Engineer: The target is Tubby C 2 from Corynebacterium: MTTVWWRGAALEGTDAAVATVEGATITADGHRITMVSTSPASLRGVDERGQRYLLRKTSLTVARYAAECGGRPYTVRRTRGRCRDIIDARGITVATTNGHLNGELEVTVQGDCASEALVGDLLFITWALTYVDTPTRRLRY

The starting nanobody, numbered sequentially along its chain, is: QVQLQESGGGLVQAGGSLRLSCAASGSTISNKLMGWYRQAPGKQREFVAISFTDFISYAGSVKGRFTISRDNAKNTVYLQMNSLEPEDTAVYYCNVDTGTREYWGQGTQVTVSA

Analyst: All structures and changes in binding here are predicted, not measured.

Engineer: Which direction does binding move with L to F at position 33 and T to W at position 100?

Analyst: Sharply downward, in the prediction. L33 in CDR1 rests against the target's V36, V46 and R52, and the backbone of T100 in CDR3 hydrogen bonds to its R44. The variant has no reliable placement. Either larger ring might crowd the interface.

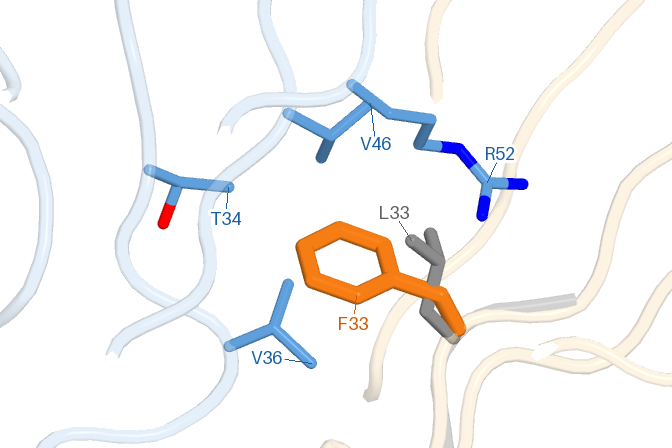
L to F at position 33, overlaid on the baseline pose near target V36, V46 and R52, with the old side chain gray, the new orange and target residues blue. Throughout, dashed lines are the polar contacts of just the one model drawn; only those that persist from model to model count as bonds in the text.

Engineer: Does the binder attach better with G to D at position 99?

Analyst: No, it is predicted to attach far less well. The backbone of G99 in CDR3 hydrogen bonds to target S37, and with aspartate the docking becomes uncertain. The loop may need glycine's flexibility or small size here.

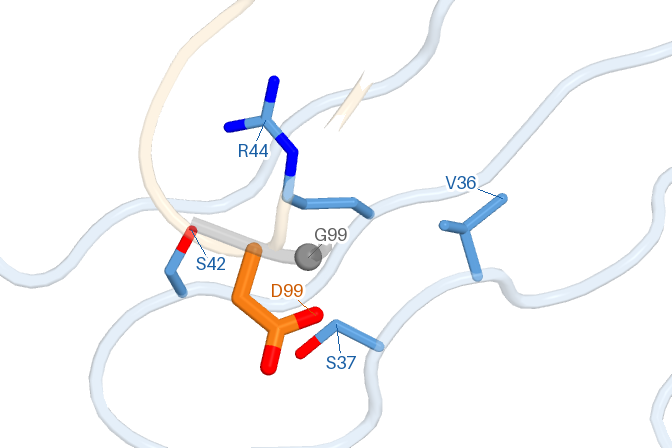
G to D at position 99, overlaid on the baseline pose near target S37, S42 and R44.

Engineer: Should I expect F to I at position 52 to leave binding intact?

Analyst: Expect a large change for the worse. F52 in CDR2 lies against target V36, and no dependable complex emerges with isoleucine. Both are hydrophobic, so the ring's shape or reach probably matters.

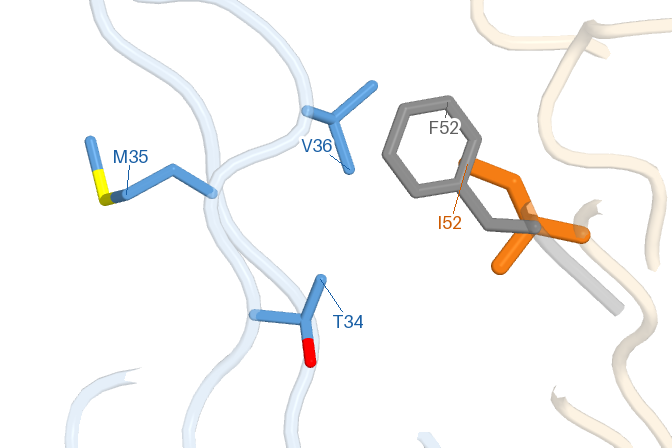
F to I at position 52, beside target T34, M35 and V36.

Engineer: Take L to F at position 33, F to T at 52, Y to N at 58 and G to N at 99. Do they reduce affinity?

Analyst: Yes, predicted affinity falls steeply, and the binding geometry is unresolved. These mutations alter both binder residues lying against target V36, the glycine bonded to its S37, and a CDR2 tyrosine that grazes its E48. Their effects cannot be separated.

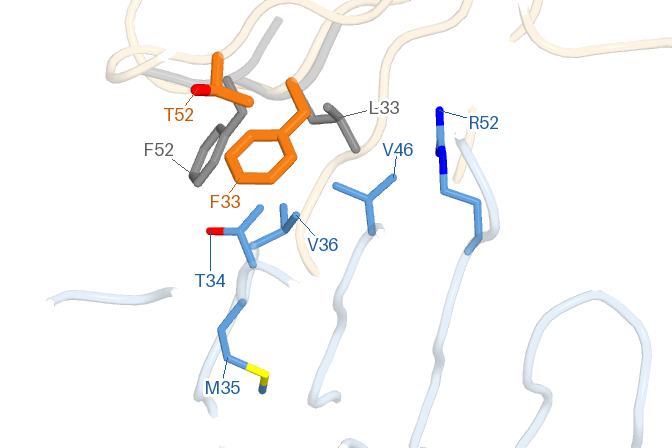
L to F at position 33 and F to T at 52, overlaid on the baseline pose near target V36, V46 and R52.

Engineer: With T to S at position 28, T to E at 53, G to D at 99 and E to Q at 102, how does the binder compare?

Analyst: It is predicted to bind far worse than the baseline, with no trustworthy pose. The binder's T28 and T53 have no steady contacts to lose, while E102 in CDR3 has a salt bridge to target R52. Aspartate at 99 is damaging alone and could suffice to explain this.

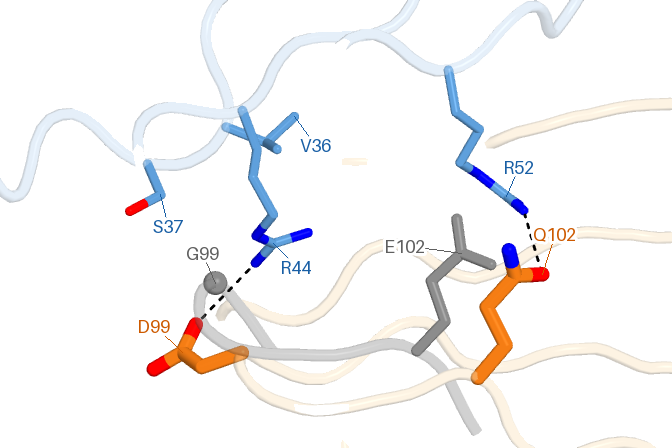
G to D at position 99 and E to Q at 102, with target S37, R44 and R52.

Engineer: Is it bad news to combine I to H at position 50, Y to F at 58, T to D at 100 and E to Q at 102?

Analyst: No, predicted binding rises, and this becomes the baseline. H50 in CDR2 keeps isoleucine's contact with target V46 and adds G50. Q102 trades the salt bridge for a hydrogen bond and packing with target R52. F58 still only brushes target E48, and D100 has no steady partner, so the backbone bond to R44 goes.

Elsewhere, the binder's F55 reaches target T25 and the backbone of I56 bonds to target R32. F55 loses target E48, while the binder's Y37 and S57 lose bonds to the target backbone at G50 and E48. No single mutation can take the credit.

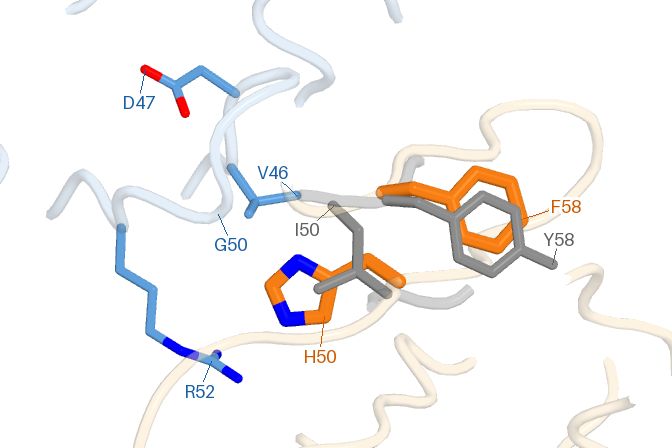
I to H at position 50 and Y to F at 58, with target V46, D47, G50 and R52.

Engineer: Which way does binding go with D to K at position 97?

Analyst: Far downward, as modelled. D97 in CDR3 forms salt bridges with the target's R44 and R52. Lysine puts a positive charge by those arginines, and repulsion likely explains why the variant finds no convincing pose.

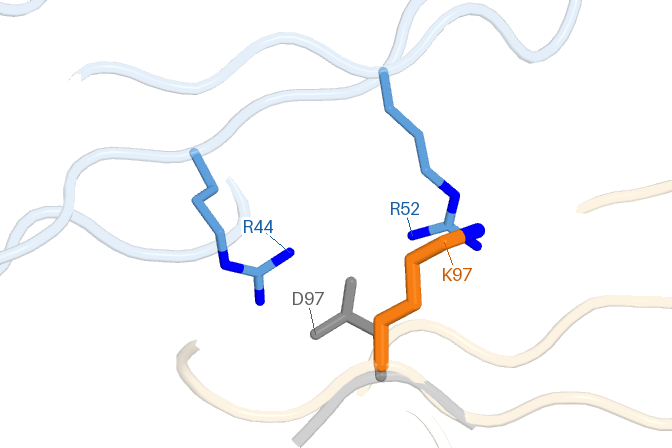
D to K at position 97, overlaid on the baseline pose near target R44 and R52.

Engineer: Is attachment better after N to D at position 31, H to I at 50, F to Y at 55 and G to D at 99?

Analyst: No, predicted attachment is much weaker, and the placement is uncertain. In the baseline, N31 has no steady partner, H50 meets target V46 and G50, and F55 in CDR2 lies against target T25, R32, T34 and D47. G99 now only skims target S42 and R44, but aspartate there remains a suspect, which makes the others hard to judge.

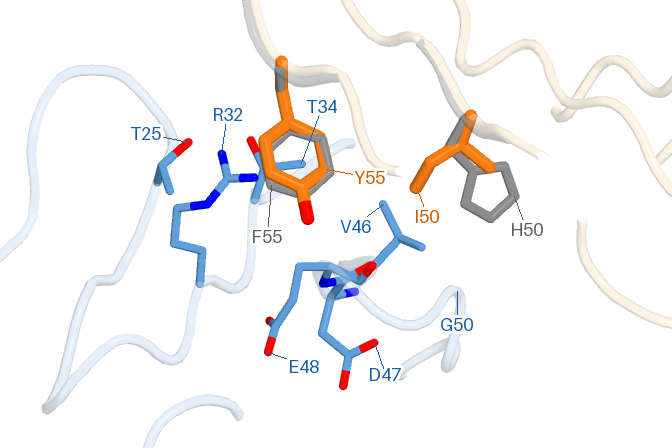
F to Y at position 55 and H to I at 50, overlaid on the baseline pose near target R32, T34, V46 and D47.

Engineer: Should I expect T to E at position 98 to change binding?

Analyst: Yes, for the better in the prediction, and E98 joins the baseline. Neither side chain at this CDR3 position steadily touches the target. However, nearby D100 gains a hydrogen bond to target S42 and a salt bridge with R44, suggesting an indirect effect on how the loop sits.

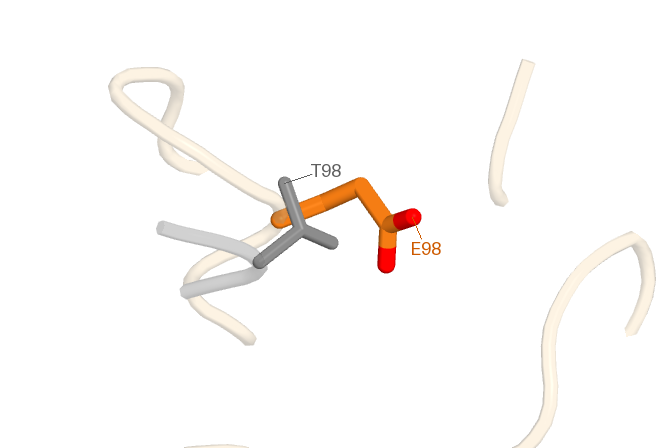
T to E at position 98, with no target residue close enough to draw.

Engineer: Does F to E at position 55 reduce affinity?

Analyst: Yes, computed affinity drops greatly, leaving no credible docking. The phenyl ring covers target T25, R32, T34 and D47. Glutamate offers less packing surface and would bring negative charge near D47, which plausibly outweighs any attraction to R32.

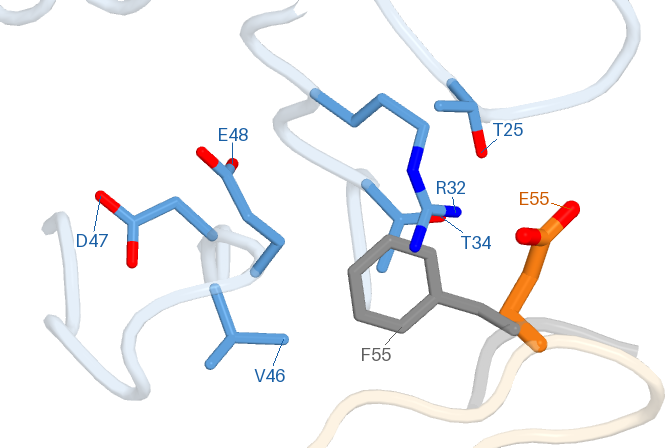
F to E at position 55, overlaid on the baseline pose near target T25, R32, T34 and D47.

Engineer: Following F to L at position 58, how does the binder compare with the baseline?

Analyst: It is predicted to bind far worse. Both residues only graze target E48, though the binder's D100 loses its salt bridge with target R44. The local contacts do not explain so large a drop. The ring may support the binder's own structure.

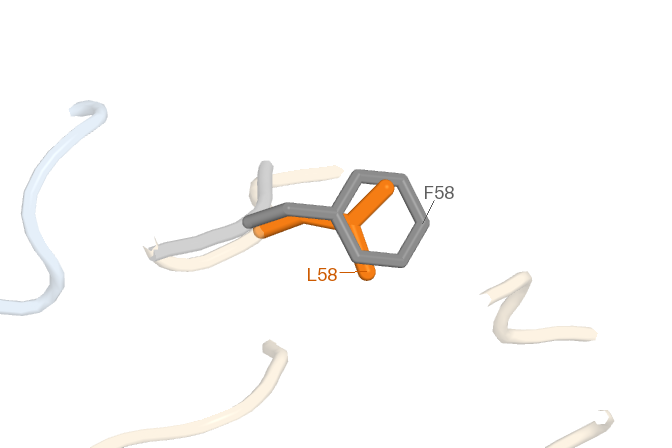
F to L at position 58, with no target residue near enough to show.

Engineer: Are F to Y at position 58 and D to S at 100 bad news?

Analyst: Yes, predicted binding suffers. Tyrosine brushes target E48 just as phenylalanine does. Serine loses aspartate's hydrogen bond to target S42 and salt bridge with R44, and the binder's Q102 stops packing against target R52. The missing charge is a likely cause, though it is not isolated.

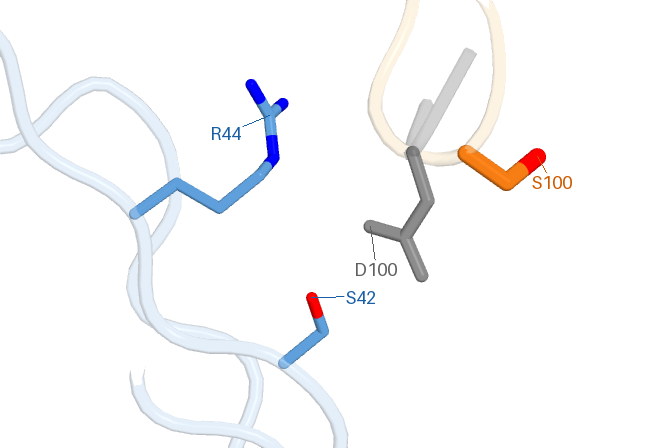
D to S at position 100, beside target S42 and R44.

Engineer: Where does binding move with L to F at position 33, F to W at 52, F to Y at 55 and D to F at 97?

Analyst: Steeply downward in the model, with no reliable pose. Larger side chains replace those touching target V46, V36 and the patch around T34, and the acid pairing with target R44 and R52 disappears. Crowding, lost charge or both could be responsible.

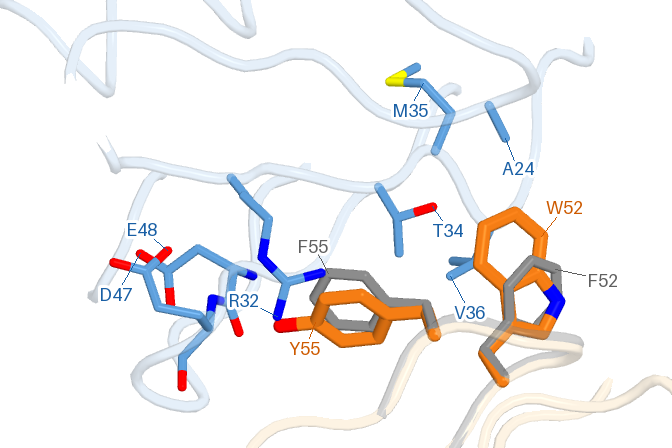
F to Y at position 55 and F to W at 52, overlaid on the baseline pose near target R32, T34, V36 and D47.

Engineer: Does the binder attach better with S to G at position 57 and E to I at 98?

Analyst: Yes, it is predicted to attach better, and both mutations enter the baseline. In CDR2, S57 rests against target E48, whereas glycine hardly touches it. Yet F58 gains a backbone-to-backbone hydrogen bond with that glutamate, F55 packs against it again, and H50 bonds to the backbone of target D47. Q102 loses its hydrogen bond to target R52.

Glycine may let CDR2 settle closer, though its effect is not isolated. I98 has no steady contact, and D100 keeps its partners, so those evidently do not require an acid at 98.

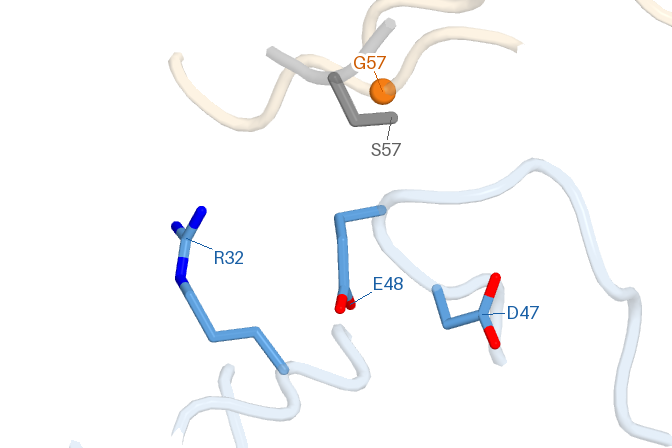
S to G at position 57, near target R32, D47 and E48.

Engineer: Should I expect H to I at position 50 and F to I at 52 to leave binding intact?

Analyst: No, expect it to worsen. I50 still meets target V46 and G50, but its side chain cannot make histidine's hydrogen bond to the backbone of D47. I52 still touches target V36, while the binder's D97 loses its salt bridge with target R44. Isoleucine at 52 is harmful alone in the starting design, so both mutations may contribute.

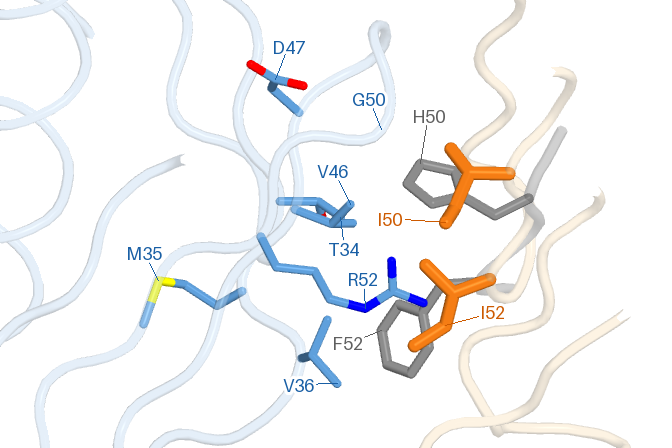
H to I at position 50 and F to I at 52, with target V36, V46, D47 and G50.

Engineer: Do F to H at position 58, G to H at 99, D to Y at 100 and Q to E at 102 reduce affinity?

Analyst: Yes, predicted affinity falls. H58 keeps the backbone bond with target E48, and E102 restores a salt bridge with target R52. H99 loses glycine's backbone bond to target R44. Y100 bonds to target S37 and leans on S42 and R44, but gives up aspartate's hydrogen bond to S42 and salt bridge with R44. The losses around R44 may outweigh the gains.

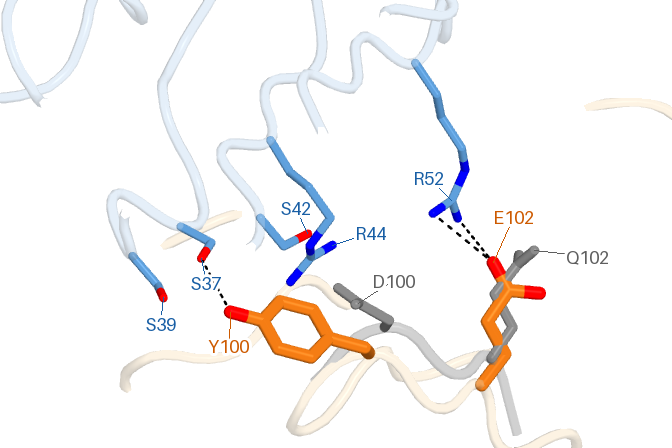
D to Y at position 100 and Q to E at 102, with target S37, S42, R44 and R52.

Engineer: Which design is best overall?

Analyst: The baseline carrying H50, G57, F58, I98, D100 and Q102. It is predicted to bind far better than the start, with a confidently modelled interface.

Its sequence is: QVQLQESGGGLVQAGGSLRLSCAASGSTISNKLMGWYRQAPGKQREFVAHSFTDFIGFAGSVKGRFTISRDNAKNTVYLQMNSLEPEDTAVYYCNVDIGDRQYWGQGTQVTVSA

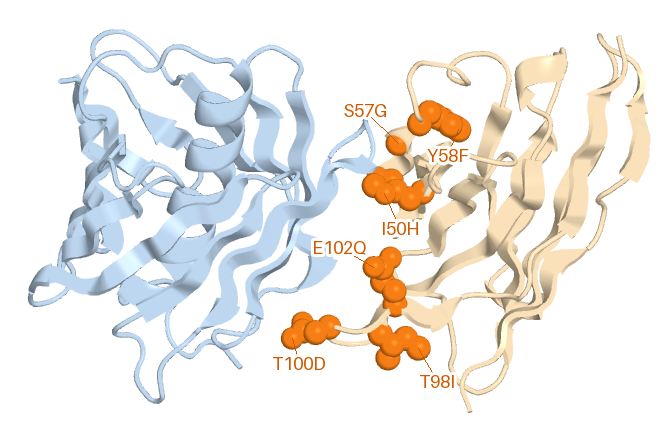
The whole final complex, with the target pale blue, the binder pale orange and side chains that differ from the start as orange spheres.

Engineer: What does this target want from a binder?

Analyst: The site is mostly strands, and the predictions favor acids facing its arginines. Binder D97 pairs with target R44 and R52, while D100 engages R44 and S42. Framework Y37 hydrogen bonds to target R52, and neutral Q102 can pack against it.

They also favor hydrophobic cover, with F52 on target V36, L33 on V46, framework F47 on R49 and G50, and F55 across T25, R32, T34 and V46 to E48. Histidine at 50 combines packing with a bond to the target's backbone at D47. F58 bonds backbone to backbone with target E48, an arrangement that glycine at 57 may help.

The clearest things to avoid, on these predictions, are lysine at 97, aspartate in place of glycine at 99, glutamate at 55, isoleucine at 52 and leucine at 58. Extra bulk at 33, 52 or 55 appears only in poorly faring combinations, so that warning is less certain.